Designing a nanobody against a bacterial TIR domain protein

Our target is a toll/interleukin-1 receptor (TIR) domain-containing protein from Candidatus Thiosymbion oneisti. The site is a patch of helices and loops where acidic side chains lie beside prolines and aromatic rings.

Here is the target: MNVFISYSPEDSEWANTLAERLRSAGFGVWDPETELYPGDNFALKIAEALENADAMVALVSPDAMASEWVRREIDFALGASQFSGRLIPVVVRPTEGFPWILRKLKPISPEGGPSAAADSVVQALQRAA

And here is our starting nanobody: QVQLVESGGGLVQTGDSLRLSCAASGRTVGRYGMGWFRQAPGKERELVAAINWNGGKTYYADFAKGRFTISRDNAKNMLYLRMSSLKPEDTAVYYCAALKYHYYSTNPEDYDYWGQGTQVTVSS

Predicted starting complex, target first:
């Protein structure tokens, strides 16, 4: 199962913890900070990664919601049937403008920190596998 | 909340070297993709060079390859463009730009933050 992690650069510490835990659990992880990018059309590379992914972990924060590229990634996953039951929102920080449709997906709480969130994500994706 | 201020432009002669600096303000700006763009009178703004969040990947326009070097110092929130072997055709306003994402882009429309620009004039 290939997991796309959608996050803004401000949330990279949470993303790194989640990616490490997911890889340790045997998931493939596509992380925008570590993957190759084309010089003149990185939007196409993101689209290819989304088309090849089986699941998304979306880190929700004020910075993520202000990023046009993060929002496009999440919108793709909301509209694509391959992500049904495999789009896991993780709230990193309290966020205004948090879309109601993501709230319906029972987002993972930040209260236990990134390690607890990573455990919850792994369990959710293992159930969906 | 991100502000970019370019400096280091000026009047130089053909063959000279010049270093542009971009001071970025913002706690997390060191994690953004960034780039240098330029605009000559009557022309569209065009990419000069771009760099990803940690400096590990760079891109150069064809006219810049071998003459210009982009670099960043995230501890100081600085972006640099070292220009050598300058030509009159390099005369333009040079802009620093940042993208609220991990990558760089060659398309100026993808960038979220822009400086006011610094003029570079290269005389014969």
């Amino acid at each position: 199962m290939n997991v796309f992690i959608s996050y803004s650069p401000e949330d990279s510490e949470w993303a790194n913890t989640l990616a490490e835990r997911l890889r340790s659990a045997g998931f493939g992880v596509w992380d925008p900070e570590t993957e190759l990018y084309p010089g003149d059309n990185f939007a196409l590379k993101i689209a290819e990664a989304l088309e090849n992914a089986d699941a998304m972990v979306a880190l929700v924060s004020p910075d993520a919601m202000a990023s046009e590229w993060v929002r496009r990634e999440i919108d793709f996953a909301l509209g694509a049937s391959q992500f049904s039951g495999r789009l896991i929102p993780v709230v990193v920080r309290p966020t205004e403008g948090f879309p109601w449709i993501l709230r319906k997906l029972k987002p993972i709480s930040p209260e236990g920190g990134p390690s607890a969130a990573a455990d919850s994500v792994v369990q959710a994706l293992q159930r969906a596998a | 909340q991100v502000q970019l201020v370019e400096s280091g432009g000026g009047l130089v002669q053909t063959g000279d070297s010049l270093r542009l600096s971009c001071a970025a303000s913002g706690r997390t700006v060191g994690r953004y993709g960034m780039g240098w763009f330029r605009q000559a009178p009557g022309k569209e703004r065009e990419l000069v060079a771009a760099i990803n969040w940690n400096g590990g990947k760079t891109y150069y326009a064809d006219f810049a390859k071998g003459r210009f070097t982009i670099s960043r110092d995230n501890a100081k929130n600085m972006l640099y463009l070292r220009m050598s072997s300058l030509k009159p055709e390099d005369t333009a306003v040079y802009y620093c730009a940042a993208l609220k994402y991990h990558y760089y882009s060659t398309n100026p429309e993808d960038y979220d933050y822009w400086g006011q620009g610094t003029q570079v004039t290269v005389s014969s």

All the structures and binding outcomes that follow are computed predictions, not laboratory measurements. Numbering runs sequentially along each chain rather than by an antibody scheme. Mutated residues are always the binder's, and the partners they touch are the target's.

At the outset, CDR1 lies by the target's Pro9 and Glu10, CDR2 reaches Glu33, Tyr37 and Gly39, and CDR3 stretches from Tyr7 across Phe42 to Trp69. This nanobody is our first working design, and each candidate is built on the best design so far.

1. We begin in CDR3, with glutamate in place of Tyr104 and serine in place of Thr106. The tyrosine only grazes Tyr37, Pro38, Gly39 and Phe42, and the threonine has no lasting partner. Versus the working design, this candidate is probably the weaker binder. It cannot be placed reliably on the target, though an added negative charge may suit this acidic site poorly.

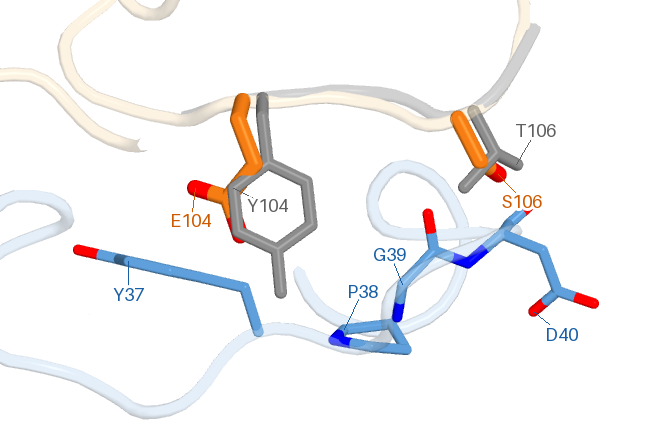
Glutamate in place of Tyr104 and serine in place of Thr106 are laid onto the earlier pose near target Tyr37 and Pro38, with old side chains gray, new ones orange and target residues blue. These views use one predicted model apiece and draw its polar contacts as dashes; the text counts only contacts that most of the models share.

2. Next come lysine in place of His102, asparagine in place of Thr106 and tyrosine in place of Asp110, all in CDR3. His102 nestles among Tyr7, Ser8, Pro9, Pro32 and Glu33, hydrogen bonding to Glu33 and the Tyr7 backbone, while Asp110 rests against Trp69. What these mutations do to predicted binding is reduce it. No dependable pose emerges; losing the histidine's bonds is a plausible cause, but it is not isolated here.

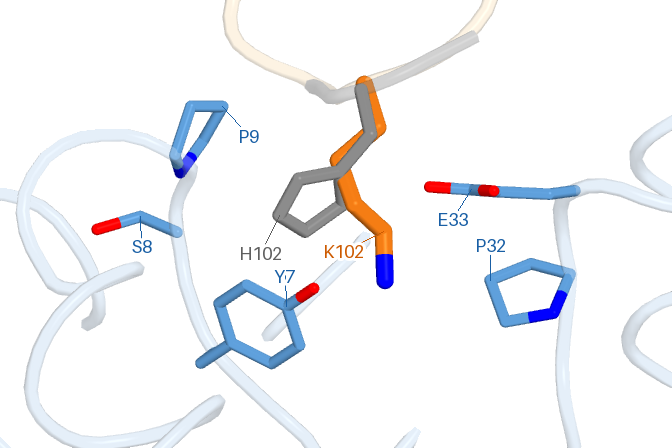
Lysine in place of His102 is shown with target Tyr7, Pro9 and Glu33.

3. In CDR1 we have isoleucine in place of Arg31, which forms a salt bridge with Glu33 and hydrogen bonds to Ser12 and the Pro9 backbone. As a result, predicted affinity decreases. The pose is uncertain, but a hydrocarbon side chain cannot make those polar contacts, and presumably nothing in this candidate makes up for them.

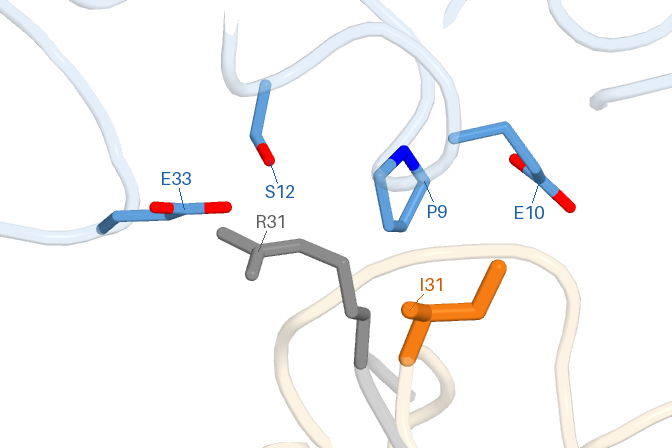
Isoleucine in place of Arg31 is shown with target Pro9, Ser12 and Glu33.

4. Now take phenylalanine in place of His102, glycine in place of Tyr103 and asparagine in place of Asp110. Tyr103 leans on Tyr37 and Phe42, while the histidine bonds to Tyr7 and Glu33 and the aspartate meets Trp69. Against the working design, this is probably the weaker binder. Without a trustworthy pose, we cannot divide the effect among the three.

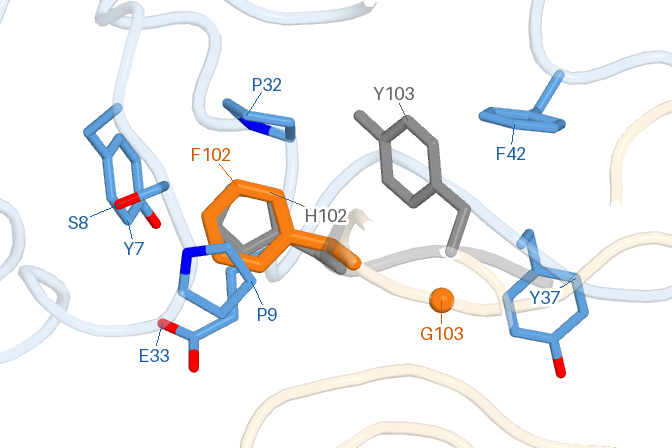
Phenylalanine in place of His102 and glycine in place of Tyr103 appear with target Tyr7, Glu33, Tyr37 and Phe42.

5. This candidate has glutamine in place of Tyr59, which touches Gly39 from CDR2, and tryptophan in place of Tyr101. That CDR3 tyrosine sits among Pro32, Phe42, Ile46, Trp69 and Val70 and hydrogen bonds to Glu73. What the pair does to modelled binding is weaken it. The new contacts are unresolved, though tryptophan may be too bulky for that pocket.

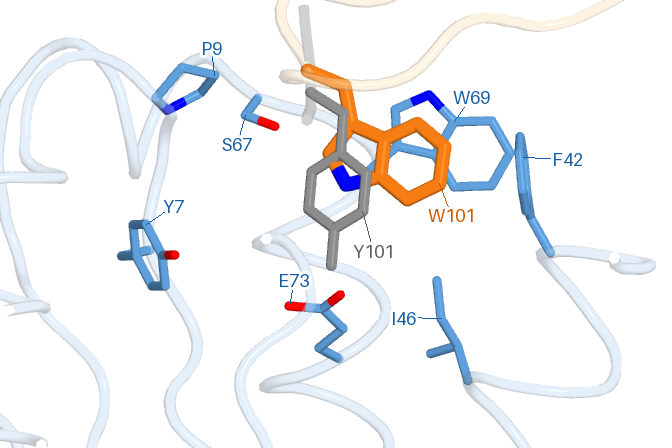
Tryptophan in place of Tyr101 is drawn with target Phe42, Ile46, Trp69 and Glu73.

6. Consider arginine in place of Tyr32, glutamine in place of His102 and phenylalanine in place of Tyr103. Tyr32, in CDR1, lies against Pro9 and hydrogen bonds to Glu10; the others reach Glu33 and Tyr37, respectively. As a result, predicted affinity falls sharply. No clear pose is found, and disturbing hydrogen bonds in two loops at once may be why.

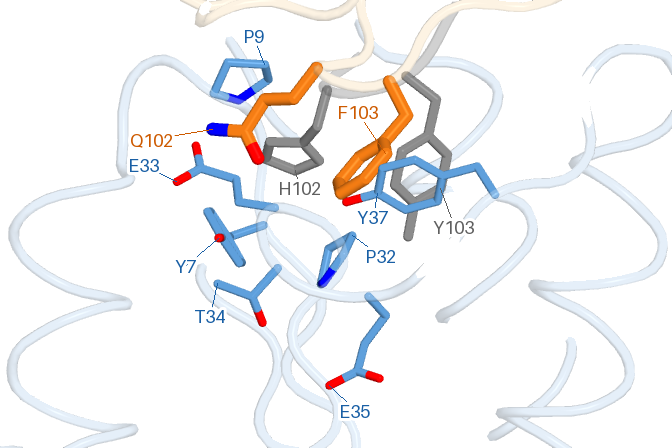
Glutamine in place of His102 and phenylalanine in place of Tyr103 are laid onto the earlier pose near target Pro32, Glu33 and Tyr37.

7. Here we have glycine in place of Tyr103, leucine in place of Thr106 and asparagine in place of Asp110. The tyrosine touches Tyr37 and Phe42, the aspartate Trp69, and the threonine nothing consistently. Versus the working design, this is probably an equally good binder, and we keep the starting sequence. Gly103 and Leu106 find no regular partner, while Asn110 still meets Trp69. Elsewhere, His102 loses touch with Ser8, but Trp53 bonds to Glu33, Lys57 bonds to the Leu36 backbone and Tyr104 settles against Pro38, perhaps offsetting the missing ring.

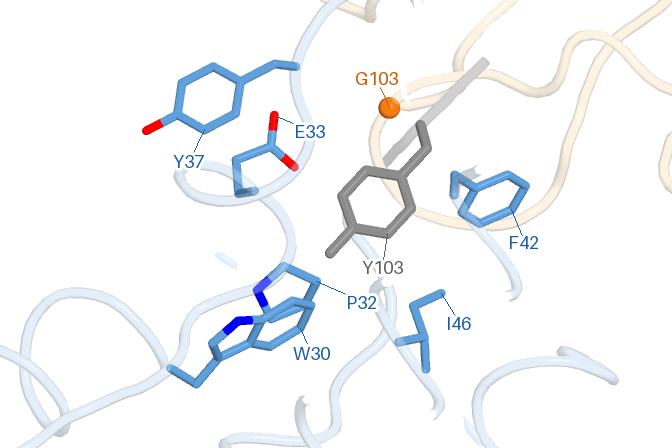
Glycine in place of Tyr103 is shown with target Tyr37 and Phe42.

8. Now phenylalanine in place of His102 comes alone, replacing the ring that bonds to Tyr7 and Glu33. What it does to predicted binding is reduce it. We get no reliable pose, but phenylalanine lacks histidine's ring nitrogens, which suggests that an aromatic ring alone is not enough here.

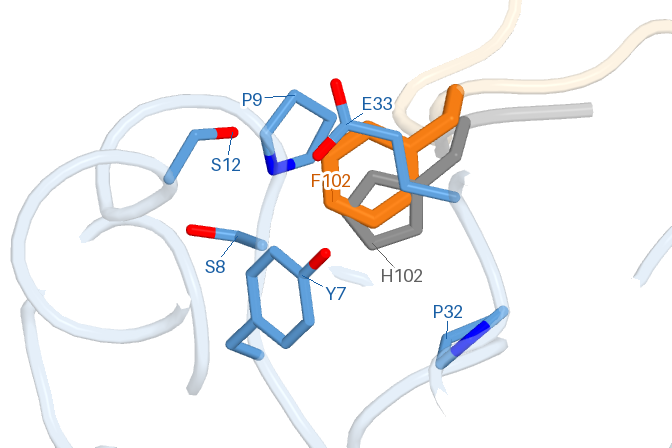
Phenylalanine in place of His102 is drawn with target Tyr7, Pro9, Pro32 and Glu33.

9. Next door, we try phenylalanine in place of Tyr101, which fills the pocket by Ile46 and Trp69 and bonds to Glu73. As a result, computed affinity drops steeply. The binder's placement becomes uncertain. Since only a hydroxyl is removed, its hydrogen bond to Glu73 is likely a key anchor.

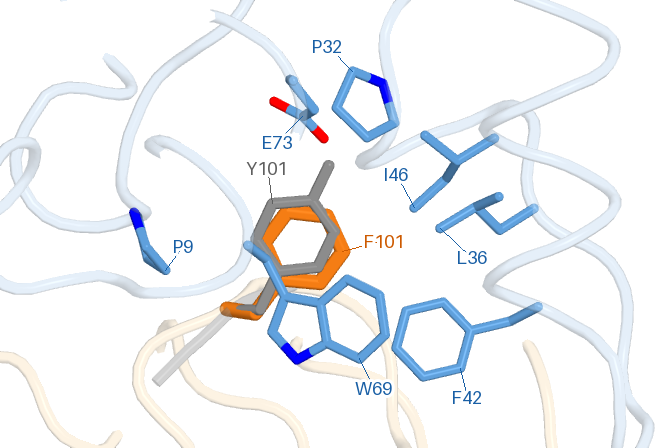
Phenylalanine in place of Tyr101 appears with target Phe42, Ile46, Trp69 and Glu73.

10. This candidate combines glutamine in place of His102, glycine in place of Tyr103 and leucine in place of Ser105. The serine and tyrosine both touch Phe42, and the histidine bridges Tyr7 and Glu33. Compared with the working design, it is probably a far weaker binder. Its contacts cannot be read, though flexible glutamine may be a poor stand-in for histidine's rigid ring.

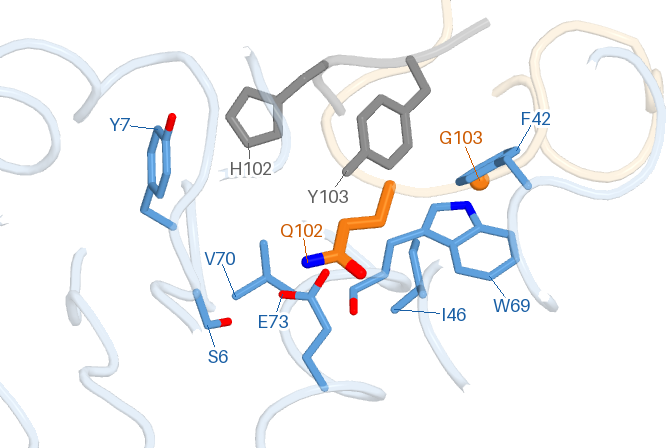
Glutamine in place of His102 and glycine in place of Tyr103 are laid onto the earlier pose with target Tyr7, Phe42 and Trp69.

11. Take asparagine in place of His102 and glycine in place of Tyr103, again changing the partners of Glu33 and Tyr37. What this does to expected binding is reduce it greatly. No convincing pose appears. Because candidate 7 tolerates the glycine, suspicion falls on the asparagine, which may be too short to reproduce histidine's bonds.

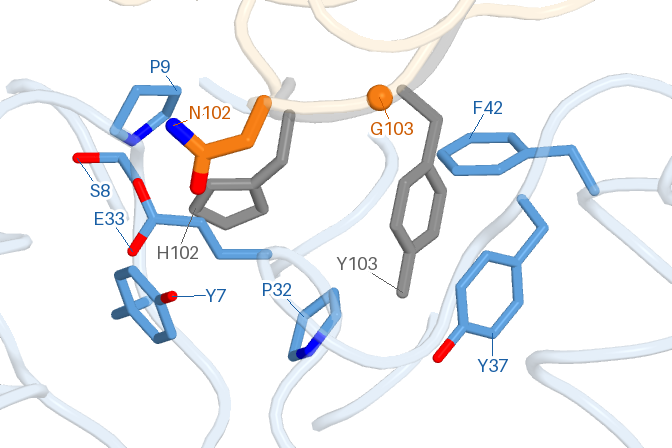
Asparagine in place of His102 and glycine in place of Tyr103 appear with target Tyr7, Glu33 and Tyr37.

12. Now we have serine in place of Tyr32, glycine in place of Tyr103 and asparagine in place of Thr106. The first tyrosine contacts Pro9 and Glu10, the second Tyr37 and Phe42, and the threonine is unengaged. As a result, predicted affinity increases, and all three mutations enter the working design. Ser32 and Gly103 hold no lasting contact, but Asn106 hydrogen bonds to Pro38, backbone to backbone. Tyr101 gains Leu36 and Tyr104 gains Pro38, while Tyr59 leaves Gly39 and Lys100 leaves Ala66. CDR3 may be settling more closely along the target loop, though no single mutation can take the credit.

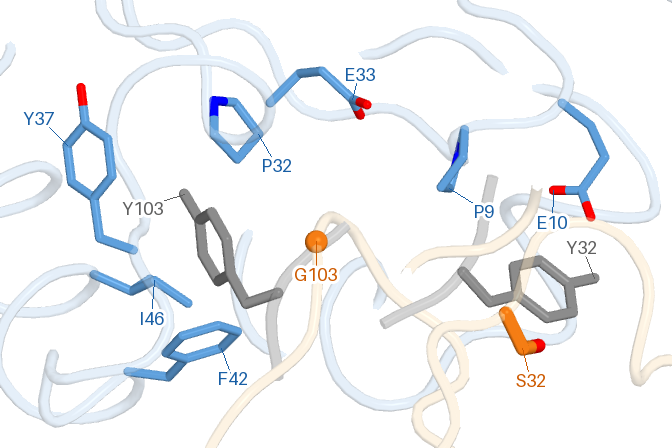
Glycine in place of Tyr103 and serine in place of Tyr32 are shown with target Pro9, Glu10, Tyr37 and Phe42.

13. Next are isoleucine in place of Arg31 and, in CDR2, lysine in place of Trp53. In the working design, Arg31 touches Pro9 and bonds to Glu10 and Ser12, while Trp53 has no steady partner. Versus that design, this candidate is probably the stronger binder, and we carry both mutations forward. Ile31 is unengaged, but Lys53 lies against Glu33 and hydrogen bonds to Ser12 and the Pro9 backbone. Lysine appears to take over the arginine's original job, a replacement that candidate 3 lacks.

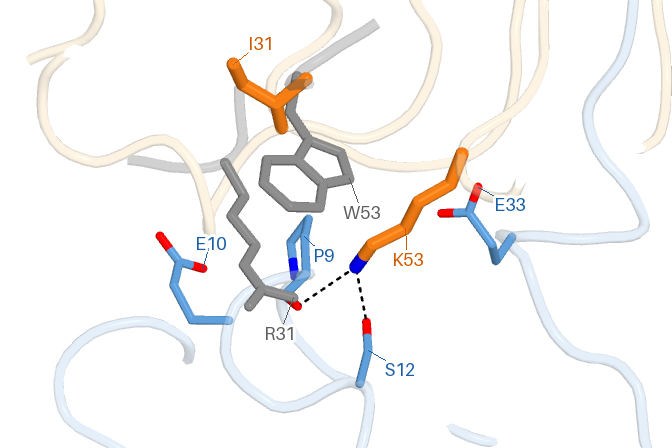
Isoleucine in place of Arg31 and lysine in place of Trp53 appear with target Pro9, Ser12 and Glu33.

14. We follow with arginine in place of Lys53, the partner of Pro9, Ser12 and Glu33. What this does to predicted binding is improve it, so the arginine stays. It keeps the Pro9 backbone bond and the Glu33 contact and now also lies against Pro9, although the Ser12 bond is absent here. Its flat guanidinium group may fit this surface better while preserving the positive charge.

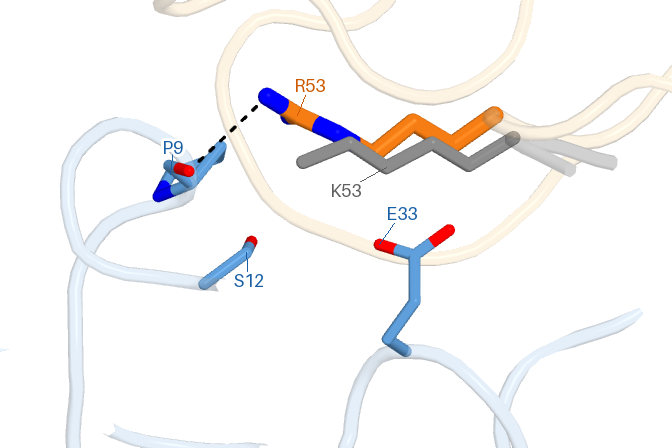
Arginine in place of Lys53 is drawn with target Pro9, Ser12 and Glu33.

15. Then come asparagine in place of Arg53 and tyrosine in place of His102, both of which replace residues touching Pro9 and Glu33. As a result, modelled affinity decreases greatly. With no secure pose, we can only infer that asparagine lacks the reach and charge, that tyrosine crowds the histidine's niche, or both.

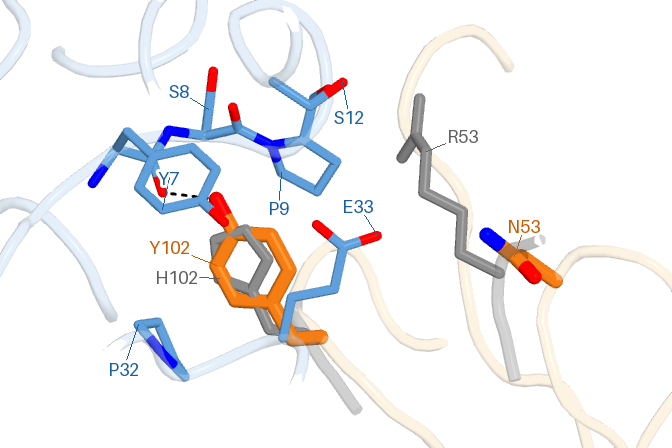
Tyrosine in place of His102 and asparagine in place of Arg53 appear with target Tyr7, Pro9 and Glu33.

16. This candidate puts tryptophan in place of both His102, still bonded to Tyr7 and Glu33, and Asp110, which now rests on Phe42. Against the working design, it is probably much the weaker binder. Its placement is unclear. An oversized ring at 102 would fit the earlier results, but the two mutations are not separated.

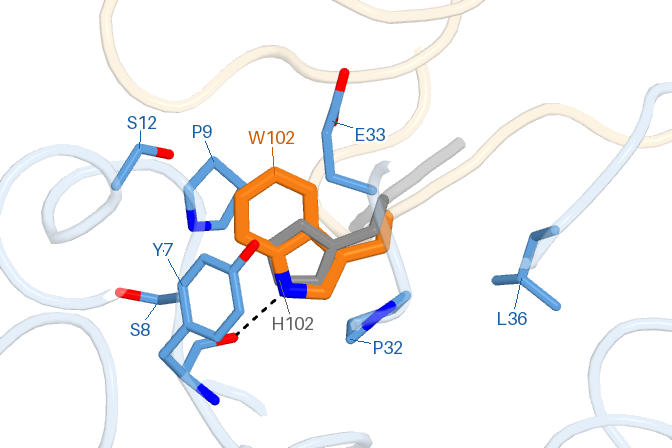
Tryptophan in place of His102 is shown with target Tyr7, Pro9, Pro32 and Glu33.

17. Now take leucine in place of Asp110, the residue against Phe42. What it does to predicted binding is improve it, and it joins the working design. Leucine touches the same partner, so the contacts alone do not explain the gain. A nonpolar side chain plausibly suits that aromatic ring better, and it removes a negative charge near an acidic site.

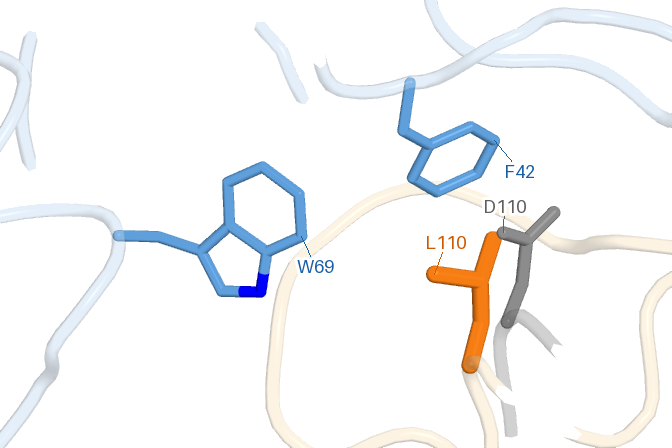
Leucine in place of Asp110 is drawn with target Phe42 and Trp69.

Candidate 17 is our best design overall, predicted to bind far better than the start. It carries Ile31, Ser32, Arg53, Gly103, Asn106 and Leu110.

Here is its sequence: QVQLVESGGGLVQTGDSLRLSCAASGRTVGISGMGWFRQAPGKERELVAAINRNGGKTYYADFAKGRFTISRDNAKNMLYLRMSSLKPEDTAVYYCAALKYHGYSNNPELYDYWGQGTQVTVSS

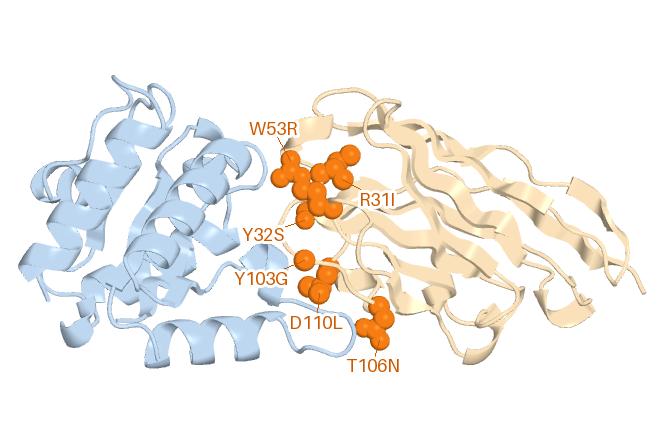
The whole final complex shows the target in pale blue and the binder in pale orange, with side chains that differ from the start as orange spheres.

So what does this target want? The predictions favor two anchors in CDR3: a tyrosine at 101, filling a nonpolar pocket and offering its hydroxyl to the target's Glu73, and a histidine at 102, linking the target's Tyr7 backbone and Glu33. They also favor a long, positive side chain facing the target's Pro9, Ser12 and Glu33, best supplied here by arginine at 53.

Along the target's loop from Leu36 to Gly39, the favored arrangement has glycine at 103, with the binder's Tyr104 and Asn106 bonding to the target backbone, while leucine at 110 covers Phe42. In the confidently modelled final complex, the binder's Ser32 also bonds to Glu33, and its Arg27 forms salt bridges with Glu10 and Asp63, though it sits near the target's like-charged Arg93 and is never varied.

The predictions argue against removing Arg31 with nothing to take over its contacts and, more tentatively, against an acid at 104. Above all, they favor leaving Tyr101 and His102 alone, since every candidate that changes either is expected to bind more weakly.